# Side chains at the interface of a minibinder and an Enterobacter DUF5405 protein

The target was a DUF5405 domain-containing protein from Enterobacter, or possibly one domain of it.

Target sequence: MKLNIEVGSKYVITGTKFDLVLSEKKTVTDEKSKNFGNEIVSRLGYFSTFDKLVKELCHKEILESEAQSLAELKTHIDDLSIELAEGVNDFLERAQ

Starting minibinder, 82 residues: SEEEEENLEIGIEILDAIIENRKEIREELRELLEEDEGNASLLRSYISAVGKLISRFRSQRSSVRRRLRRARRRRDDDDDDQ

Co-folded model of the target and the binder:
């Protein structure tokens, strides 16, 4: 049992025995770090259902948006939902 | 296989969550349309676009549901061959 759903280049959804885990992918920019230039995965939260996870992801993207118009914000959030749906498809193709 | 079925079921659950989130957004846009006459044309355009996304995700969910039905049938056939 190995849930791994990548959402665009920025997020990944995994699972534990009890919870769904939403994580953010970041590239380490501290030149003194052992991981400089490497991608790390930082946990954002634990969720009991996908409904709660999707709501939180959408909310986080809205709050962190650099969009300066309603049109830009709407486009950003619609793109997020498409990336999530594509992540599901990619996961199902890899699991075959 | 049982693992294949579980993965397809998870895919359906996530697509369900996406669809519900998009429906909530559409309803919020409809409520805003009632209050914001200055952006009415823009808001109607957004409501239409969200509806198209919901339709796209429903179609994807249907495809995954069909794959799940086939996987369940294959497992049943394998059990009968013993």
């Amino acid at each position: 049992m190995k849930l791994n759903i990548e959402v665009g280049s920025k997020y990944v959804i995994t699972g534990t025995k009890f919870d769904l885990v939403l994580s953010e992918k970041k590239t380490v920019t501290d030149e003194k770090s052992k991981n400089f230039g490497n991608e790390i995965v930082s946990r954002l939260g634990y969720f009991s259902t996908f409904d709660k996870l999707v709501k939180e992801l959408c909310h986080k993207e809205i709050l962190e948006s650099e969009a300066q118009s309603l049109a830009e914000l709407k486009t950003h959030i619609d793109d997020l939902s498409i990336e999530l749906a594509e992540g599901v498809n990619d996961f199902l193709e890899r699991a075959q | 296989s049982e693992e294949e079925e579980e993965n397809l079921e998870i895919g359906i659950e996530i697509l369900d969550a996406i669809i519900e989130n998009r429906k909530e957004i559409r309803e919020e846009l409809r409520e805003l349309l009632e209050e914001d006459e200055g952006n009415a044309s823009l808001l109607r355009s957004y409501i239409s676009a969200v509806g198209k996304l919901i339709s796209r995700f429903r179609s994807q969910r249907s495809s995954v549901r069909r794959r799940l039905r086939r996987a369940r049938r294959r497992r049943d056939d394998d059990d009968d061959d013993q």

The site was mostly helical. Target residues L3, I5, F50, V54, L84, V88 and F91 formed a hydrophobic surface under binder helix 1. Binder helix 2 followed the target from L70 to L92, passing a more polar stretch around K74, D78 and S81.

All structures and binding outcomes here were predicted by computation, and none was measured in an experiment. Each mutant was made from the current lead and compared with it.

## The polar stretch around target D78

R22A removed a helix 1 arginine that formed a salt bridge with target D78 and rested against S81. The mutant scored far below the starting design and was dropped. It could not be placed on the target with confidence, so there were no new contacts to read, but the loss of a polar anchor was a plausible cause.

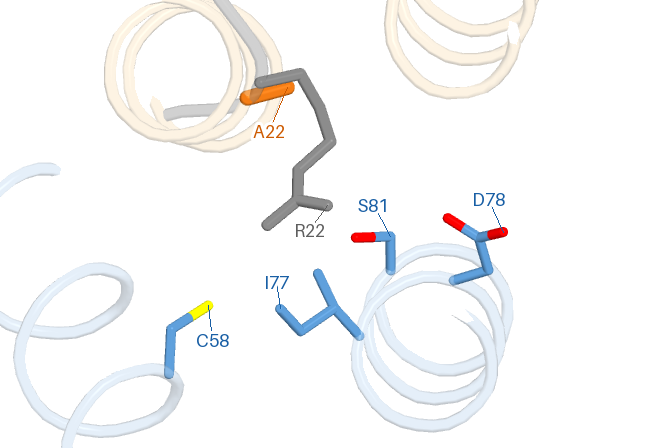
Binder R22A near target C58, I77, D78 and S81, with the old side chain in gray, the new one in orange and target residues in blue. These views use one predicted model apiece and draw its polar contacts as dashes; only those that persist from model to model count as bonds in the text.

On helix 2, V50T replaced a valine that only grazed target K74 and D78. It scored far above the starting design and became the current lead. Threonine, similar in size but bearing a hydroxyl, made a hydrogen bond to K74, which probably explained the gain. Binder R22 also gained a hydrogen bond to the target I77 backbone and binder R56 met target I82, while binder I10 lost contact with target L3.

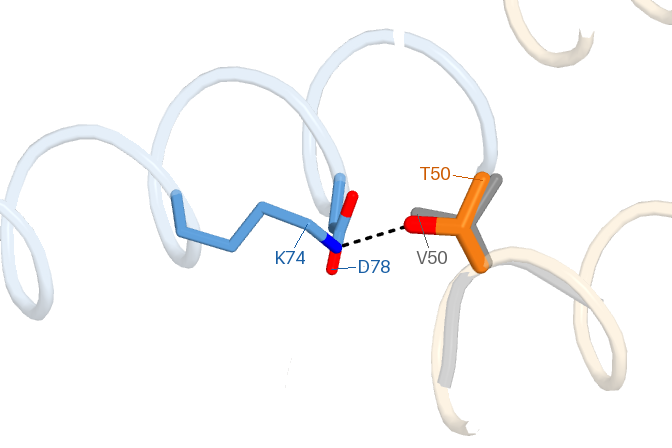
Binder V50T beside target K74 and D78.

## Where the target's chain ends meet

N7A shortened a helix 1 asparagine lying against target M1, F91 and A95. The mutant scored above the current lead, so A7 was carried forward with T50. Alanine kept only the F91 contact. A methyl group may have suited these nonpolar neighbours better than an amide, which is costly to withdraw from water.

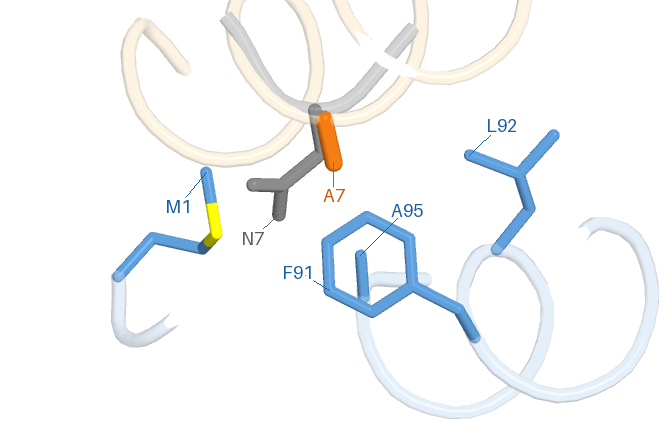
Binder N7A among target M1, F91, L92 and A95.

A7D then put a carboxylate in place of that alanine against target F91. This scored below the current lead, and alanine stayed. Aspartate touched both F91 and A95 of the target, but the added contact probably could not pay for a charge beside hydrophobic groups.

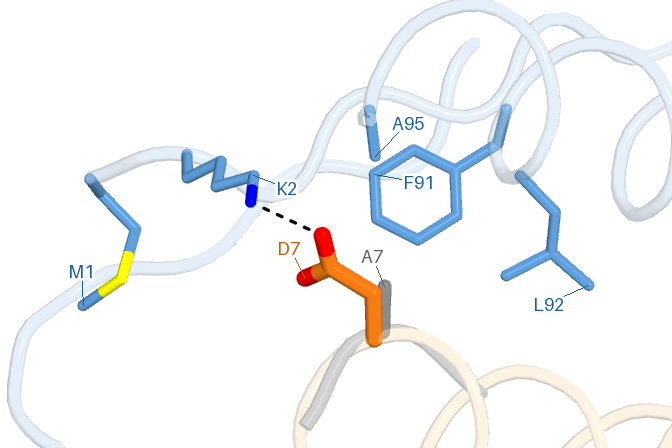
Binder A7D with target M1, K2, F91, L92 and A95.

## The rim and the middle of helix 2

In helix 1, E24D shortened a glutamate that brushed target K55. It scored about level with the current lead and was not kept. Aspartate made no lasting target contact, and there had apparently been little to lose.

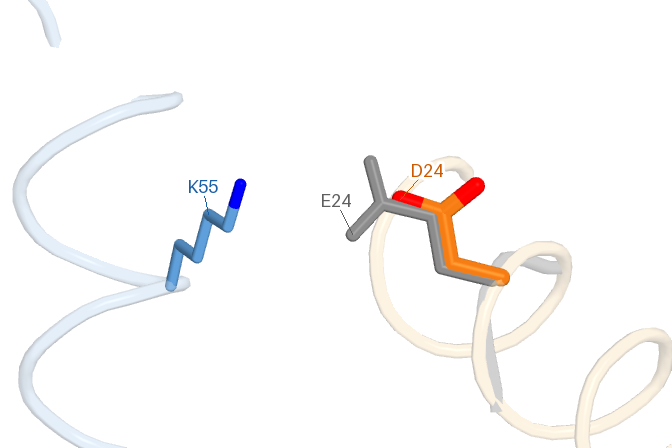
Binder E24D near target K55.

S59A removed the hydroxyl from a helix 2 serine that had no stable contact with the target. The score hardly moved, and serine was retained. Alanine found no partner either, consistent with a position outside the interface.

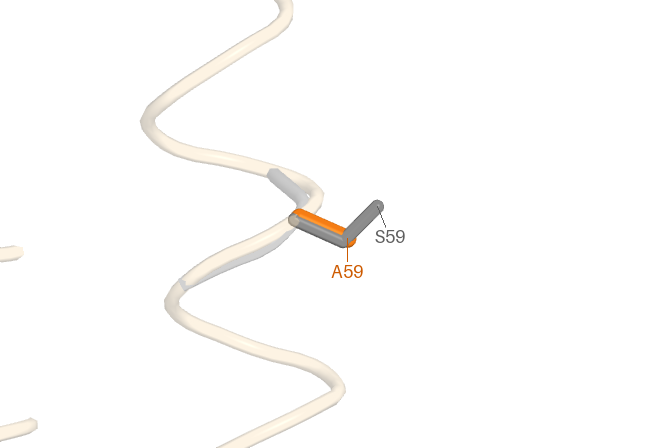
Binder S59A, with no target residue close enough to be drawn.

L53F enlarged a helix 2 leucine seated on target D78 and I82. The mutant fell far below the current lead and was discarded. Phenylalanine touched the same residues, but binder T50 lost its hydrogen bond to target K74, and binder R22 and F57 lost their packing against target S81 and I82, respectively. The ring was probably too bulky to let its neighbours sit close.

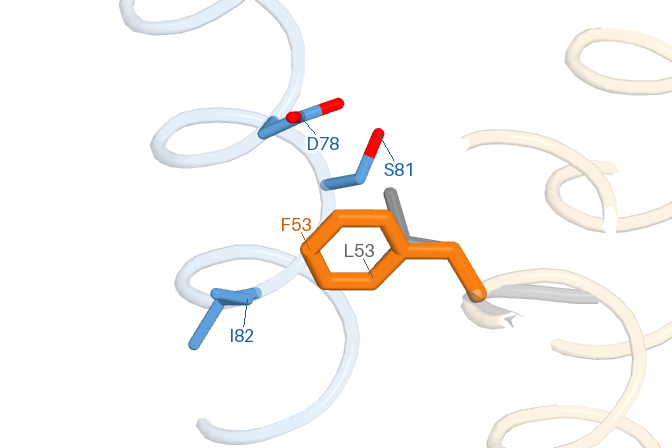
Binder L53F against target D78, S81 and I82.

## Along the binding face of helix 1

E6D trimmed a glutamate that leaned on target M1. Scoring about the same as the current lead, it was not adopted. Aspartate only skimmed M1, suggesting that this contact contributed little.

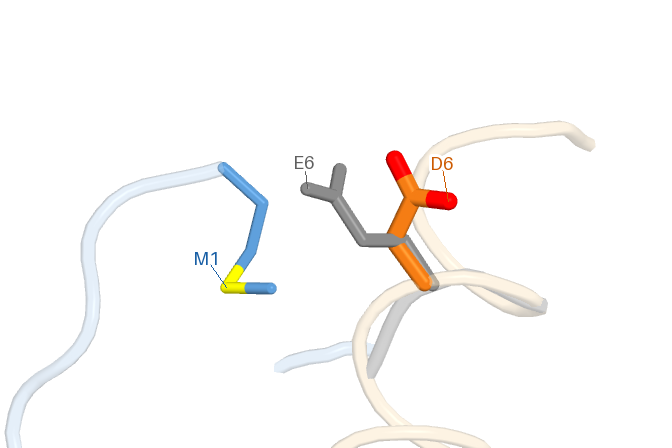
Binder E6D beside target M1.

R22F put an aromatic ring in place of the arginine that paired with target D78, hydrogen-bonded to the I77 backbone and lay against S81. It scored far below the current lead and was dropped. The ring packed against I77 and S81 but made neither polar bond, and binder T50 lost its bond to target K74. Packing shifted elsewhere too: binder L15, I18 and L43 gained target V88, V54 and L70, respectively, while binder I14 and I18 lost target L84 and A85. New hydrophobic contact seemed a poor exchange for the polar bonds.

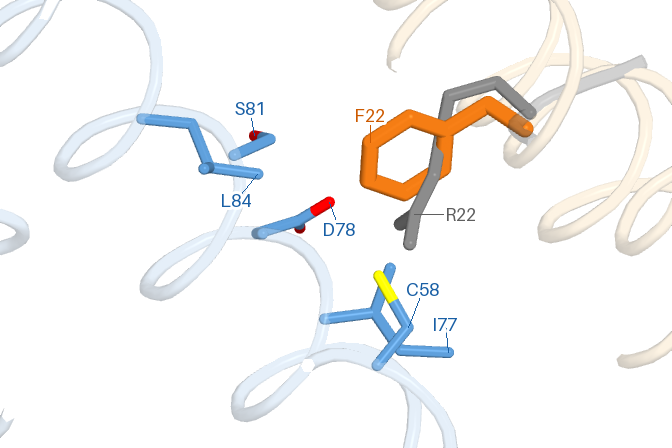
Binder R22F among target C58, I77, D78, S81 and L84.

A double mutant combined I14L with R22Q. The isoleucine had nestled among target I5, F50, L84 and V88, and the arginine had engaged target I77, D78 and S81. Together the substitutions scored above the current lead, and both were carried forward. Leucine kept the old contacts except L84, glutamine hydrogen-bonded to S81, and binder L15 settled onto target A85 and V88. Neither substitution was tested alone, so neither could take the credit. The salt bridge was dispensable in this combination, perhaps because glutamine could still offer a polar bond where alanine and phenylalanine could not.

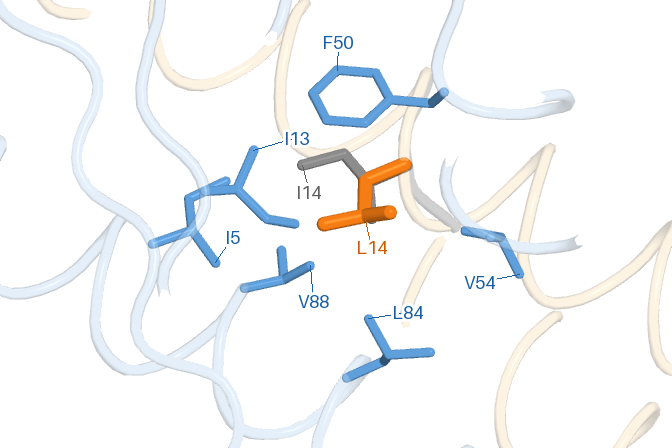
Binder I14L among target I5, I13, F50, V54, L84 and V88.

A17P replaced an alanine tucked against target F50, D51 and V54. The result was far below the current lead, which kept its alanine. Proline held the same contacts, but binder I18 and N21 came away from target A85 and V54, and binder E24 lost the salt bridge it made to target K55 in this lead. Lacking a backbone amide hydrogen, proline probably distorted the helix.

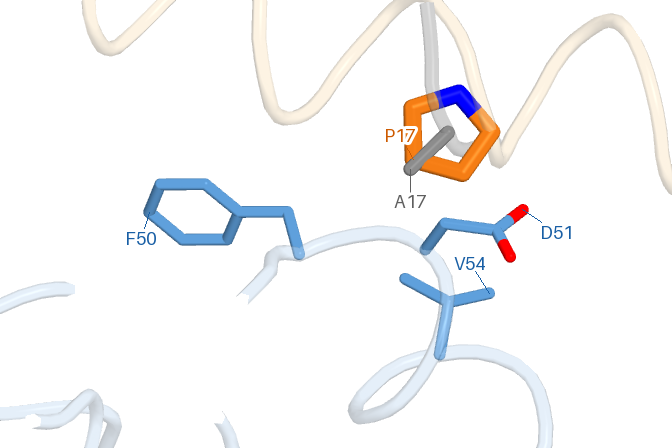
Binder A17P against target F50, D51 and V54.

## The edges of the interface

R67T changed a helix 2 arginine in glancing contact with target L92 and Q96. It scored on a par with the current lead and was set aside. Threonine had no persistent target contact, so the arginine's reach had probably added little.

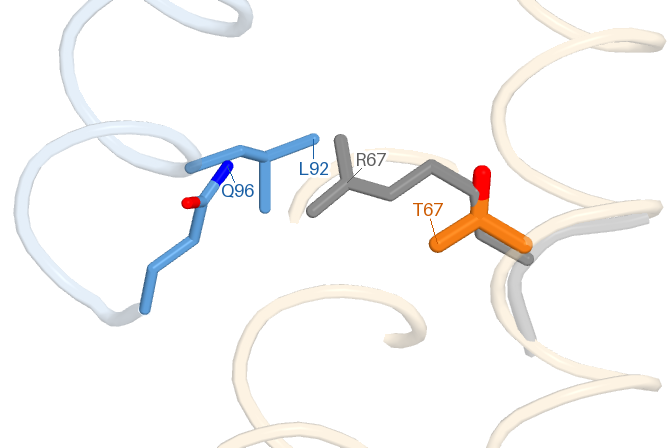
Binder R67T near target L92 and Q96.

E24D was tried again, now in a lead whose glutamate formed a salt bridge with target K55. The score was essentially unchanged, and glutamate stayed. Aspartate preserved the bridge, so either side chain length appeared to serve.

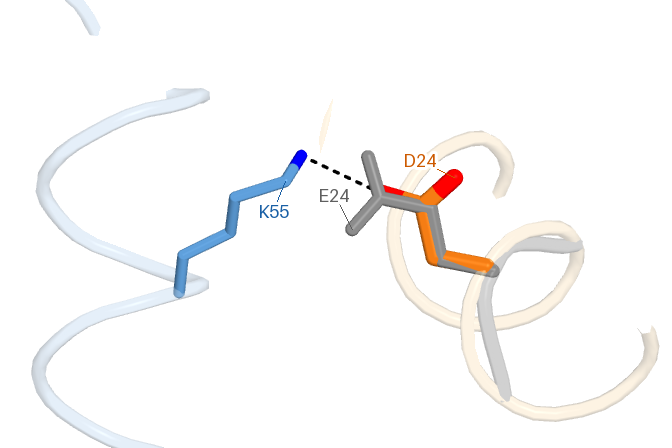
Binder E24D opposite target K55.

E6R reversed the charge of the glutamate resting on target M1. This mutant scored neither clearly above nor below the current lead and was not kept. Arginine also lay against M1, whose uncharged side chain presumably had little preference between the two.

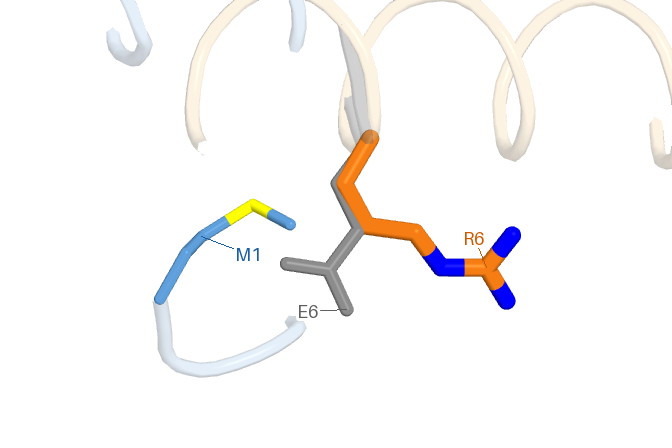
Binder E6R next to target M1.

L42E and R67Q came together, far apart on helix 2. The leucine had lightly touched target L70, and the arginine target L92 and Q96. The pair roughly matched the current lead and was not carried forward. Glutamate grazed target L70 and A71, and glutamine grazed Q96, so both positions looked peripheral.

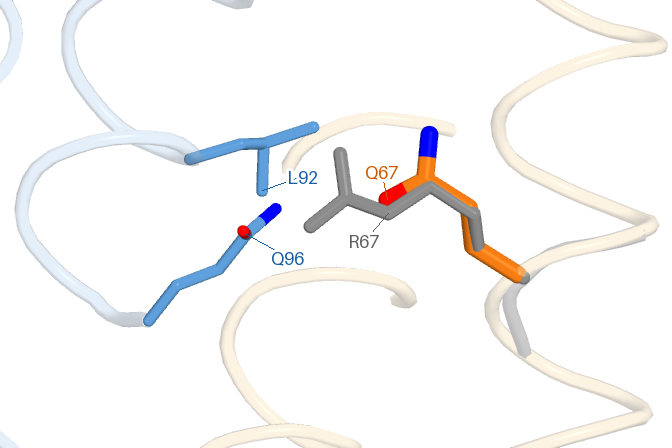
Binder R67Q near target L92 and Q96.

## Around the target's N-terminus

E6R was next paired with I10F. The glutamate had contacted target M1, and the isoleucine target M1, L3, F50 and F91. The mutant scored about even with the current lead, which stood. Phenylalanine retained L3, F50 and F91, but neither new residue held on to M1. There seemed to be room for a ring at binder position 10, with no evident benefit in this pairing.

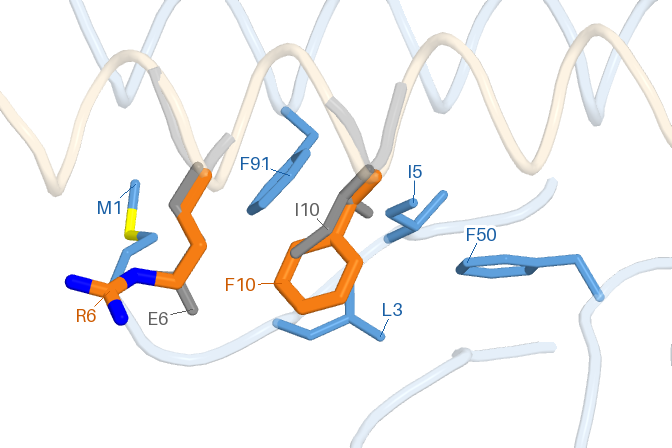
Binder I10F and E6R with target M1, L3, I5, F50 and F91.

Near the start of helix 1, E3V replaced a glutamate that scarcely reached target M1. No clear change in score followed, and the substitution was left out. Valine did pack against M1, but contact with a terminal loop residue may have been worth little.

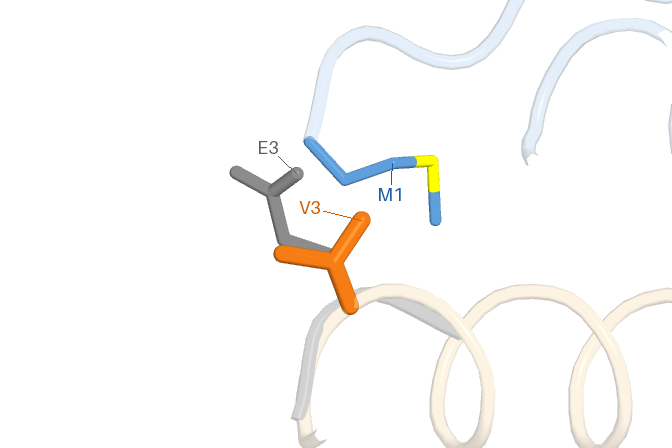
Binder E3V beside target M1.

E3M exchanged the same glutamate, with its faint contact to target M1, for a flexible nonpolar side chain. It too scored level with the current lead and was not kept. Like valine, methionine sat against M1, again suggesting that closer packing there went unrewarded.

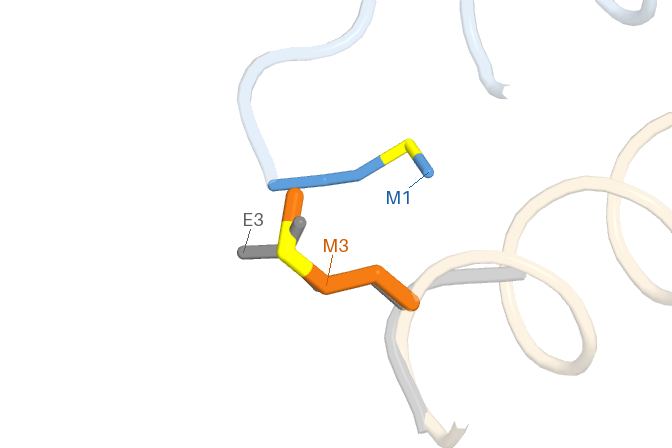
Binder E3M beside target M1.

## The whole interface

The best design carried N7A, I14L, R22Q and V50T. It scored far above the starting design, and its interface was predicted with confidence.

Final sequence: SEEEEEALEIGIELLDAIIENQKEIREELRELLEEDEGNASLLRSYISATGKLISRFRSQRSSVRRRLRRARRRRDDDDDDQ

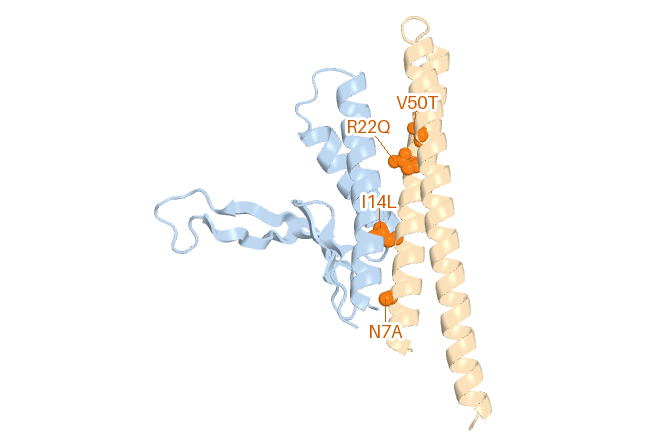
The whole final complex, with the target in pale blue, the binder in pale orange and side chains that differ from the start as orange spheres.

On helix 1, the predictions favored a nonpolar face over the target's hydrophobic surface. Binder I10, L14, L15, A17 and I18 covered the area around target F50, V54, L84 and V88, and alanine at binder position 7 suited target F91 better than asparagine or aspartate did.

Along the polar stretch, they favored side chains that could form hydrogen bonds: threonine at binder position 50 for target K74, and a polar residue at binder position 22, either arginine for target D78 or, alongside I14L, glutamine for target S81. Leucine fitted at binder position 53. Binder Y46, R56, F57, Q60 and V64 completed the modelled helix 2 contacts, although their importance was not tested.

The changes to avoid for predicted binding were alanine or phenylalanine at binder position 22, a bulky ring at 53, proline at 17 and a negative charge at 7. The substitutions tried at peripheral binder positions 3, 6, 24, 42, 59 and 67 made little difference.